Interviewer: What is the target, and where does the binder sit?

Designer: It is pyridoxamine 5'-phosphate oxidase from Aquificota. The binder, a nanobody, is modelled against a helix near the target's N-terminus, a largely hydrophobic loop, and the helix following that loop.

Interviewer: The target sequence is: MLPKELFDLMRELSIFPAVLATVDAGGDMHQTFITWLYPIEQNLIRMALSSNSKSAQNMIQTQKASLFFFAPNTAIACYGSVRLVKERIESVKFPVNVFEMEVQKVENCLFPGGTVLGVVPFMHTGNLQKAAELDSLVLEALKG

The starting nanobody is: EVQLVESGGGLVQAGGSLRLSCVASGIRIRLREIAWYRQPPGNERDWVATISFYAYEYADSVKGRFTVSRDNAKNTLYLQMNSLEPEDTATYYCWDLKKRIWGQGTLVTVSS

The predicted pose of the binder on its target:
Amino acid sequence: MLPKELFDLMRELSIFPAVLATVDAGGDMHQTFITWLYPIEQNLIRMALSSNSKSAQNMIQTQKASLFFFAPNTAIACYGSVRLVKERIESVKFPVNVFEMEVQKVENCLFPGGTVLGVVPFMHTGNLQKAAELDSLVLEALKG
Amino acid sequence: EVQLVESGGGLVQAGGSLRLSCVASGIRIRLREIAWYRQPPGNERDWVATISFYAYEYADSVKGRFTVSRDNAKNTLYLQMNSLEPEDTATYYCWDLKKRIWGQGTLVTVSS
């Protein structure tokens, strides 16, 4: 299960930078940066991706994923099974899949002698007002 | 629930400096993406600068003259404006990206 402090922080931020790792049917790994993720419960995380992305295709094929989180005093890998819960978000004008991960394993990746000071710095670029609107629509779909 | 209140605007001569404040309530600004915008008289709102966590970015027209910062204990965002020019005359707003909330604005007038 996600640690309570991380779970609360992810819900407070709503847009949370993380690394998503997936595998294809041949066992080849893929990693990408993701921000559209929201923990419904400490063991249940929803995420949104372009349906054309390699990560979305991998998750449909193998139903496995890992999320890696950085936060204050936190470096955590979550592993679990994923399923497609929405093929698209009607309010979003391009094809976005919604997946749900059931967290099966949580691994503390900190080692003695080091720690993480904060969440990965992230900011939107380009048209900030359009980005904010899109984030709001996606987050609403993740929560419902 | 969420409010942003700007202050510190006023009349200043070209070459002068001002510091604007944006006091937030209902959110913790330490982890927020918040932007400064300005609206020149008779024009649309233009992006000025953004602060997110410990990262920041500026519009080309203000780079080297304007600096964003924040004081987490006071839940306040600042815009330090140096070497002001008449074209910096505008109403300045802060904007919280997550909630899409504007402050009321503070007027800055730069005289030549």

How should we read the results?

Designer: Every structure and binding effect here is a computational prediction, with no experimental measurement behind it. Numbering is sequential along each chain, not by an antibody scheme. Swaps are always in the binder, and each mutant is compared with the parent sequence, the best design so far, which only an improvement replaces.

Interviewer: How does E33L with L97W alter the interaction?

Designer: It is predicted to be greatly diminished. In the parent sequence, E33 in CDR1 hydrogen-bonds to the backbone and side chain of target H124, while L97 in CDR3 rests against target H124, L128 and A132. The mutant cannot be placed reliably. Leucine cannot make those bonds and tryptophan may be too bulky, so either could be responsible.

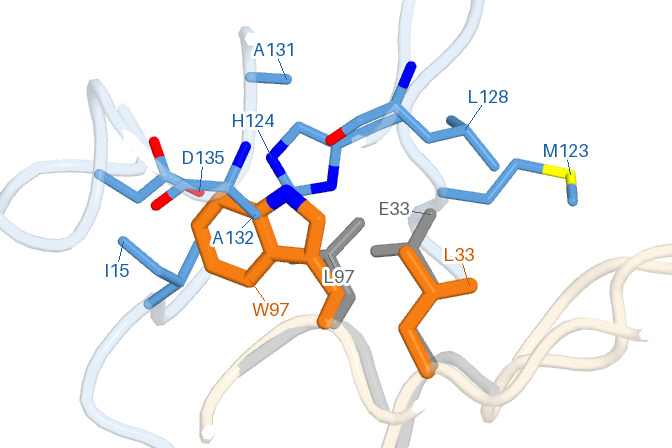
E33L and L97W overlaid on the parent's pose near target H124, L128 and A132, with old side chains gray, new ones orange and target residues blue. Only one of the repeated predictions is pictured each time, with dashes for its possible hydrogen bonds; only those that persist from model to model count as bonds in the text.

Interviewer: Any binding penalty from Y56L with K98Y?

Designer: Yes, a large predicted penalty. Y56 in CDR2 only grazes target M123, but K98 in CDR3 hydrogen-bonds to target S14 and the E12 backbone. No dependable binding arrangement emerges for the mutant. Losing the lysine's bonds is a plausible cause, though Y56L may contribute.

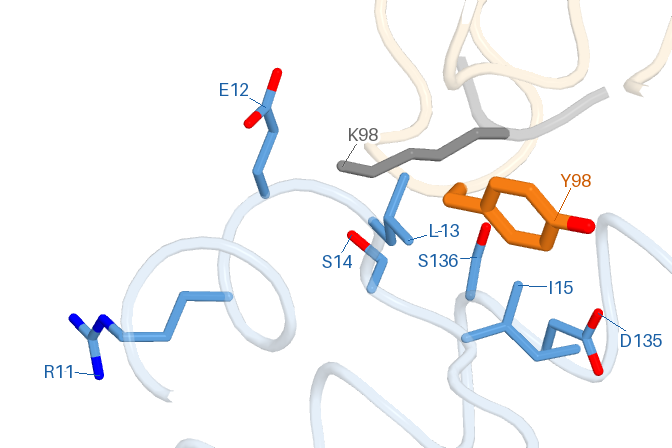
K98Y beside target E12, L13, S14 and I15.

Interviewer: Does S52E with L97D make this a better binder?

Designer: No, a far worse one is predicted. S52 in CDR2 hydrogen-bonds to the backbone of target F122, and binder L97 covers a mostly nonpolar patch. The mutant's position is uncertain, but burying charged groups is costly and may explain the result.

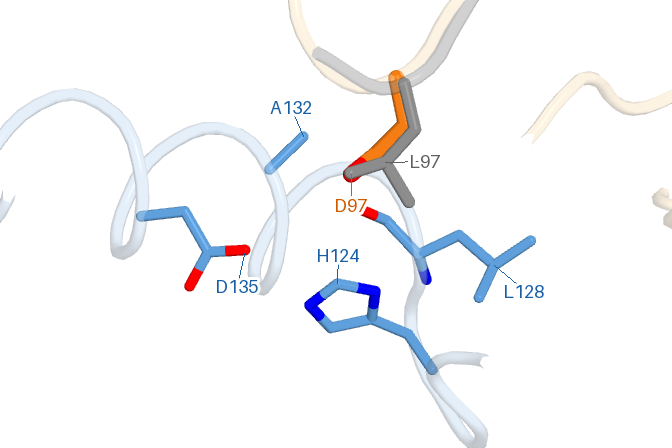
L97D overlaid on the parent's pose near target H124, L128, A132 and D135.

Interviewer: What does R28K with L31T do to the interaction?

Designer: It weakens it, in the prediction. In CDR1, K28 keeps the salt bridge to target E12, and T31 touches target L13, as leucine does, plus E12. Elsewhere, binder Y54 gains target G118, but binder F53 loses target P121 and binder L97 loses target L128. The cost may lie in that looser hydrophobic packing.

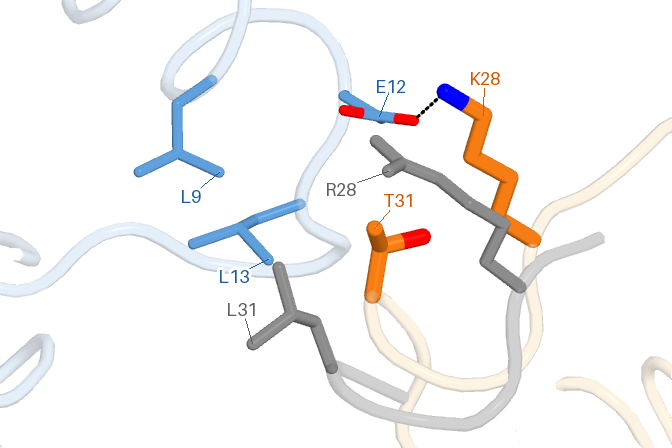
R28K and L31T beside target L9, E12 and L13.

Interviewer: Is there a binding penalty from F53P with A55G?

Designer: Yes, a penalty is computed. F53 in CDR2 lies against target V119 and P121, whereas proline makes no lasting contact. Position 55 skims target M123 either way. Binder S52 also loses its bond to target F122, suggesting that proline, glycine or both reshape the loop.

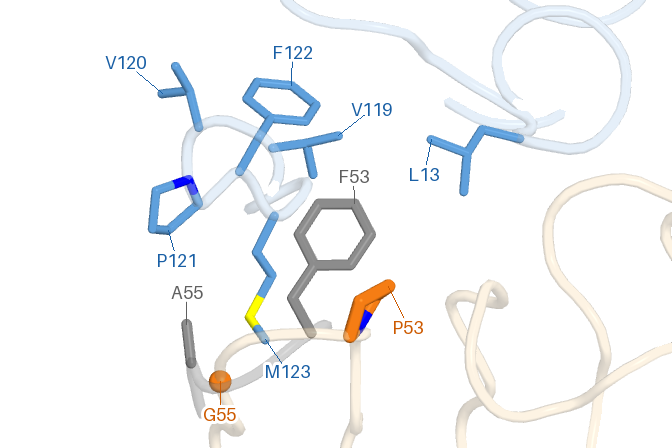
F53P and A55G near target V119, P121, F122 and M123.

Interviewer: Do F53M and A55S make it a better binder?

Designer: No, predicted binding is about the same. Methionine keeps the contacts with target V119 and P121 and adds P17 and F122, while S55 stays peripheral. Binder R30 gains a salt bridge and binder Y54 a hydrogen bond, so extra contacts alone do not guarantee a gain.

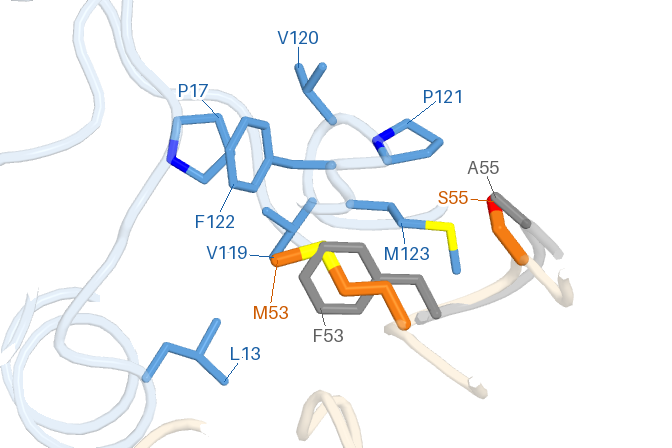
F53M and A55S near target P17, V119, P121 and F122.

Interviewer: How does F53Q with L97V alter the interaction?

Designer: It is predicted to be enhanced. Glutamine still lies against target V119 and P121 and adds a hydrogen bond to the F122 backbone, which a phenyl ring cannot offer. The smaller V97 keeps target L128 and A132 but gives up H124. Binder R30 gains a salt bridge to target E12, while binder L31 leaves target L13. The new polar contacts may help, though neither swap is isolated. Both enter the parent sequence.

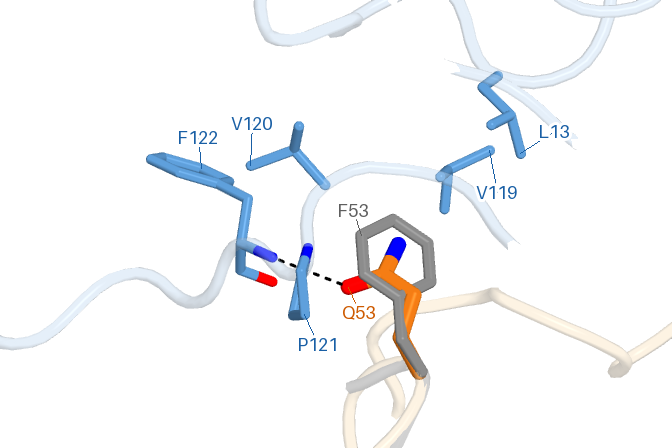
F53Q beside target V119, P121 and F122.

Interviewer: Any binding penalty from L31Y with E57K?

Designer: None; the prediction is a bonus. L31 touches only target V119 at this stage, whereas tyrosine spans L9, L13, P72 and V119, apparently filling a hydrophobic patch. In CDR2, K57 keeps the glutamate's contact with target M123 and adds a hydrogen bond to the T125 backbone. Binder R32 now bonds to the backbone of target E12 as R30's salt bridge goes, and binder Q53 shifts its bond to target V119. Both swaps are carried forward.

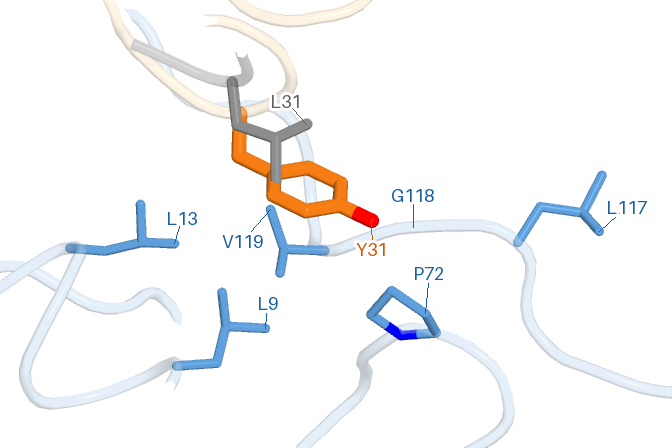
L31Y among target L9, L13, P72 and V119.

Interviewer: Does Y31E with Y56D improve the binder?

Designer: No, it is predicted to be much worse. The mutant has no trustworthy placement. Glutamate replaces the ring covering the target's hydrophobic patch with a charge, a likely mismatch. Aspartate adds another charge where Y56 brushes target M123, and may share the blame.

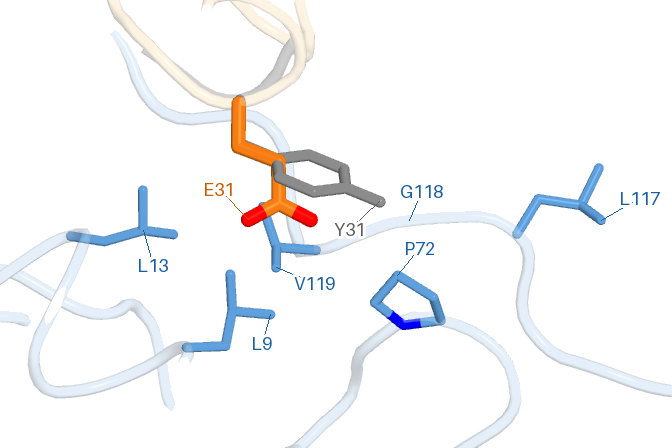
Y31E overlaid on the parent's pose near target L9, L13, P72 and V119.

Interviewer: How does K98P alone change the interaction?

Designer: It strengthens the modelled interaction. In this parent sequence, K98 leans on target I15 without its original hydrogen bonds, and proline merely grazes L13 and S14. Binder K57 loses its bond to target T125, and binder K99 approaches the like-charged target K143. These contacts do not explain the gain; proline may stiffen CDR3 in a useful shape. The swap is kept.

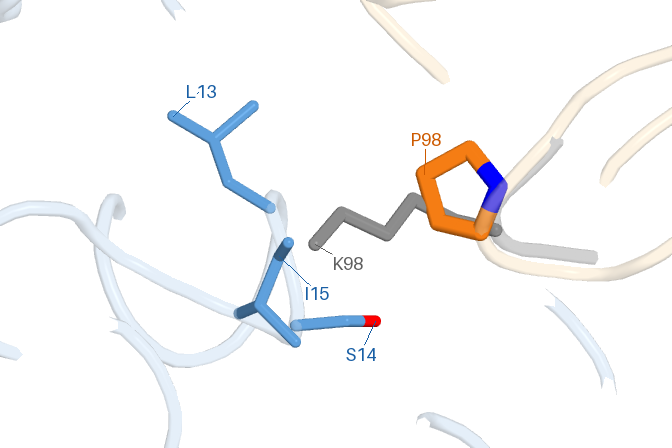
K98P beside target L13, S14 and I15.

Interviewer: Does E33P with A55G carry a binding penalty?

Designer: Yes, a heavy one is expected. The mutant finds no convincing position on the target. Proline cannot reproduce E33's hydrogen bonds to target H124 and may distort the backbone. A55 hardly meets target M123, though glycine could loosen CDR2.

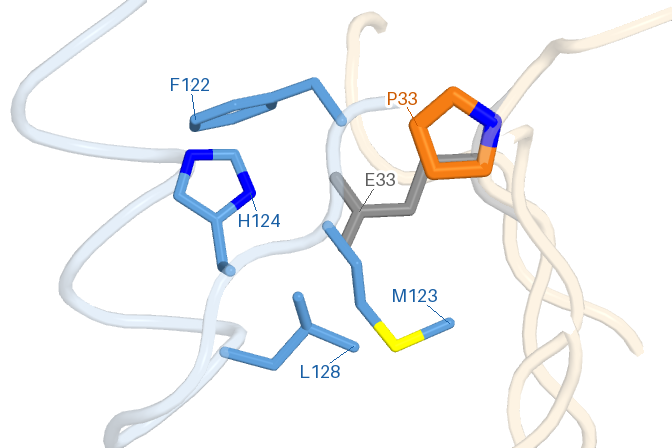
E33P overlaid on the parent's pose near target M123 and H124.

Interviewer: Do R28L and Y31N make a better binder?

Designer: No, a far worse one, by prediction. R28 holds target E12 through a salt bridge and a backbone hydrogen bond, and Y31 covers the patch around target L13. Neither replacement keeps a steady contact, and binder R32 loses target E12 too. Leucine lacks the charge and asparagine the broad ring, which probably releases this part of CDR1.

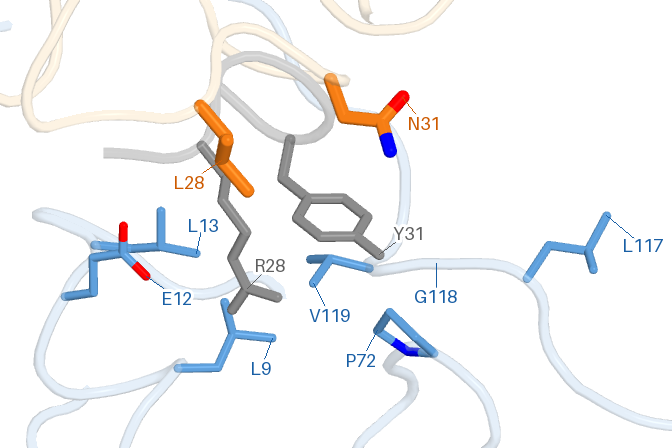
R28L and Y31N near target L9, E12, L13 and P72.

Interviewer: How does R32Y with S52K affect the interaction?

Designer: The computed interaction is sharply diminished. Y32 keeps the bond to the target's E12 backbone and adds packing against E12 and L13. K52 keeps the bond to target F122 but trades M123 for P121, and binder Y31 loses target L9. These modest changes do not account for so large a drop, although the long lysine may fit poorly.

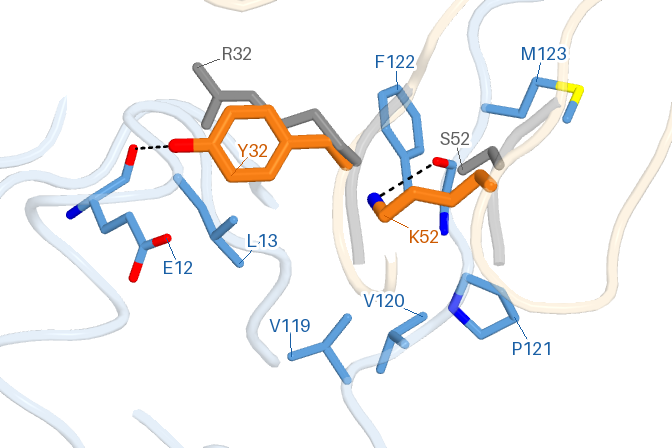
R32Y and S52K near target E12, L13, P121 and F122.

Interviewer: Any binding penalty from V97Y with R100Q?

Designer: Yes, a predicted penalty. V97 touches only target L128 here, while tyrosine also reaches H124, A131, A132 and D135, with hydrogen bonds. Also in CDR3, Q100 keeps target A132 but loses arginine's contact with E133 and bond to S136. Crowding at 97, or losing a positive charge near target E133, could outweigh the additions.

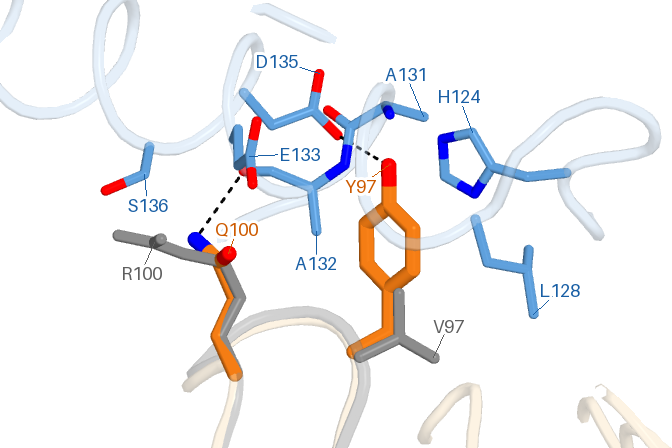
V97Y and R100Q near target H124, L128, A132, E133 and S136.

Interviewer: Does S52V with Y54S make it a better binder?

Designer: Yes, it is predicted to. Valine gives up serine's hydrogen bond to target F122 but stays against M123, and neither residue at 54 in CDR2 holds a steady contact. A small nonpolar side chain may suit the methionine, and binder K99 no longer sits close to target K143, but the cause is uncertain. Both swaps join the parent sequence.

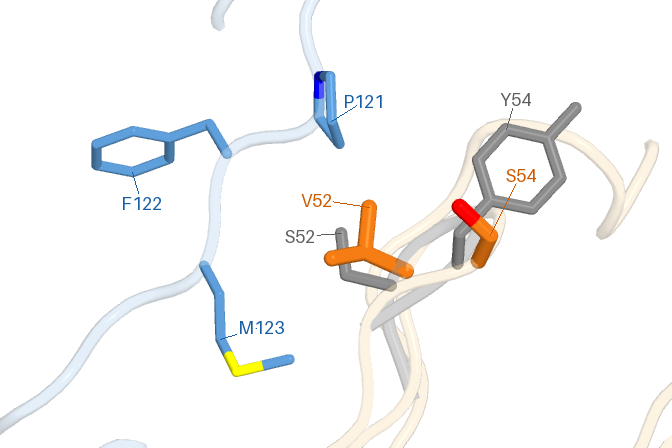
S52V and Y54S near target P121, F122 and M123.

Interviewer: How does Y56T alter the interaction?

Designer: It leaves the predicted interaction essentially unaltered. Both residues only skim target M123, so the ring seems dispensable. The parent sequence keeps Y56.

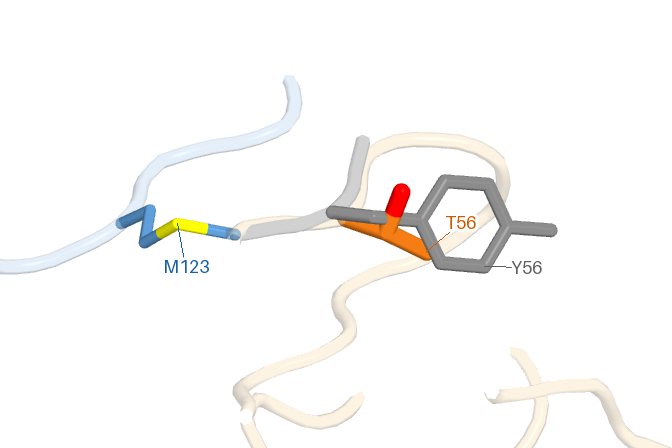
Y56T near target M123.

Interviewer: Is there any binding cost to E33Q with Q53Y?

Designer: Yes, a cost is predicted. Q33 loses glutamate's hydrogen bonds to target H124 despite its similar size, suggesting that the carboxylate matters. Y53 moves its hydrogen bond from the backbone of target V119 to that of L117 and leaves P121, which may also hurt.

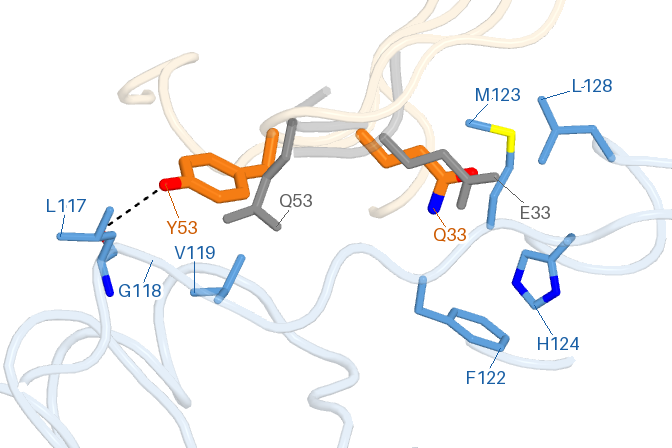
E33Q and Q53Y near target L117, V119, M123 and H124.

Interviewer: Does E33K with I51D give a better binder?

Designer: No, a worse one in the prediction. Lysine reaches the backbone of target F122 but abandons M123 and H124. In CDR2, I51 scarcely meets target M123 and aspartate makes no stable contact, though its charge could disturb the binder's fold. Binder V52 also slips from target M123 to P121.

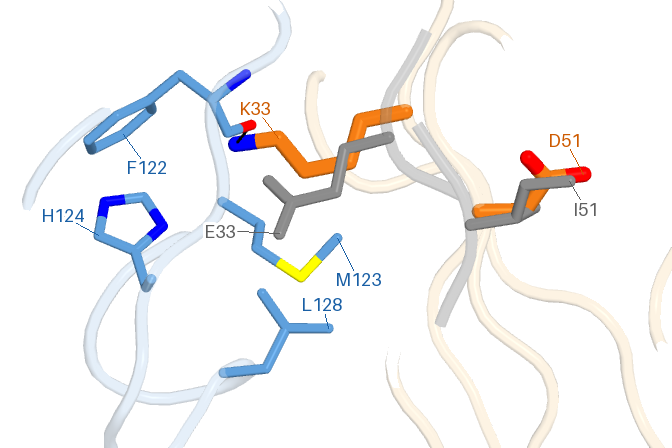
E33K and I51D near target F122, M123 and H124.

Interviewer: Which design is best overall?

Designer: The one carrying L31Y, S52V, F53Q, Y54S, E57K, L97V and K98P. It is predicted to bind far better than the start, with a confidently modelled interface.

Its sequence is: EVQLVESGGGLVQAGGSLRLSCVASGIRIRYREIAWYRQPPGNERDWVATIVQSAYKYADSVKGRFTVSRDNAKNTLYLQMNSLEPEDTATYYCWDVPKRIWGQGTLVTVSS

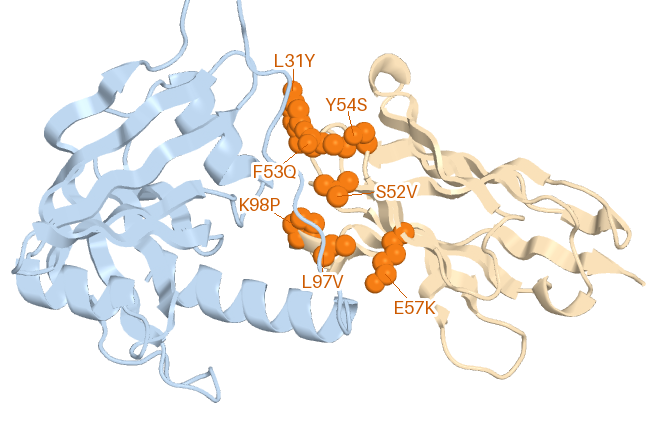
The whole final complex, with the target pale blue, the binder pale orange and side chains that differ from the start as orange spheres.

Interviewer: What does this target want from a binder?

Designer: In CDR1, the predictions favor arginine at 28 to pair with target E12, tyrosine at 31 across target L9, L13, P72 and V119, and glutamate at 33 to bond with target H124. In CDR2, they favor T50, a small residue such as valine at 52, and K57 around target M123, with glutamine at 53 combining packing and a bond to the target's backbone. In CDR3, they favor W95, a compact hydrophobic residue at 97 and R100 along the target helix from L128 to S136, with proline at 98.

Most swaps come in pairs, so individual preferences remain inferences. Still, the predictions argue against replacing E33, putting smaller polar or acidic residues at 31, long charged ones at 52 or proline at 53, and placing a charge or a large ring at 97.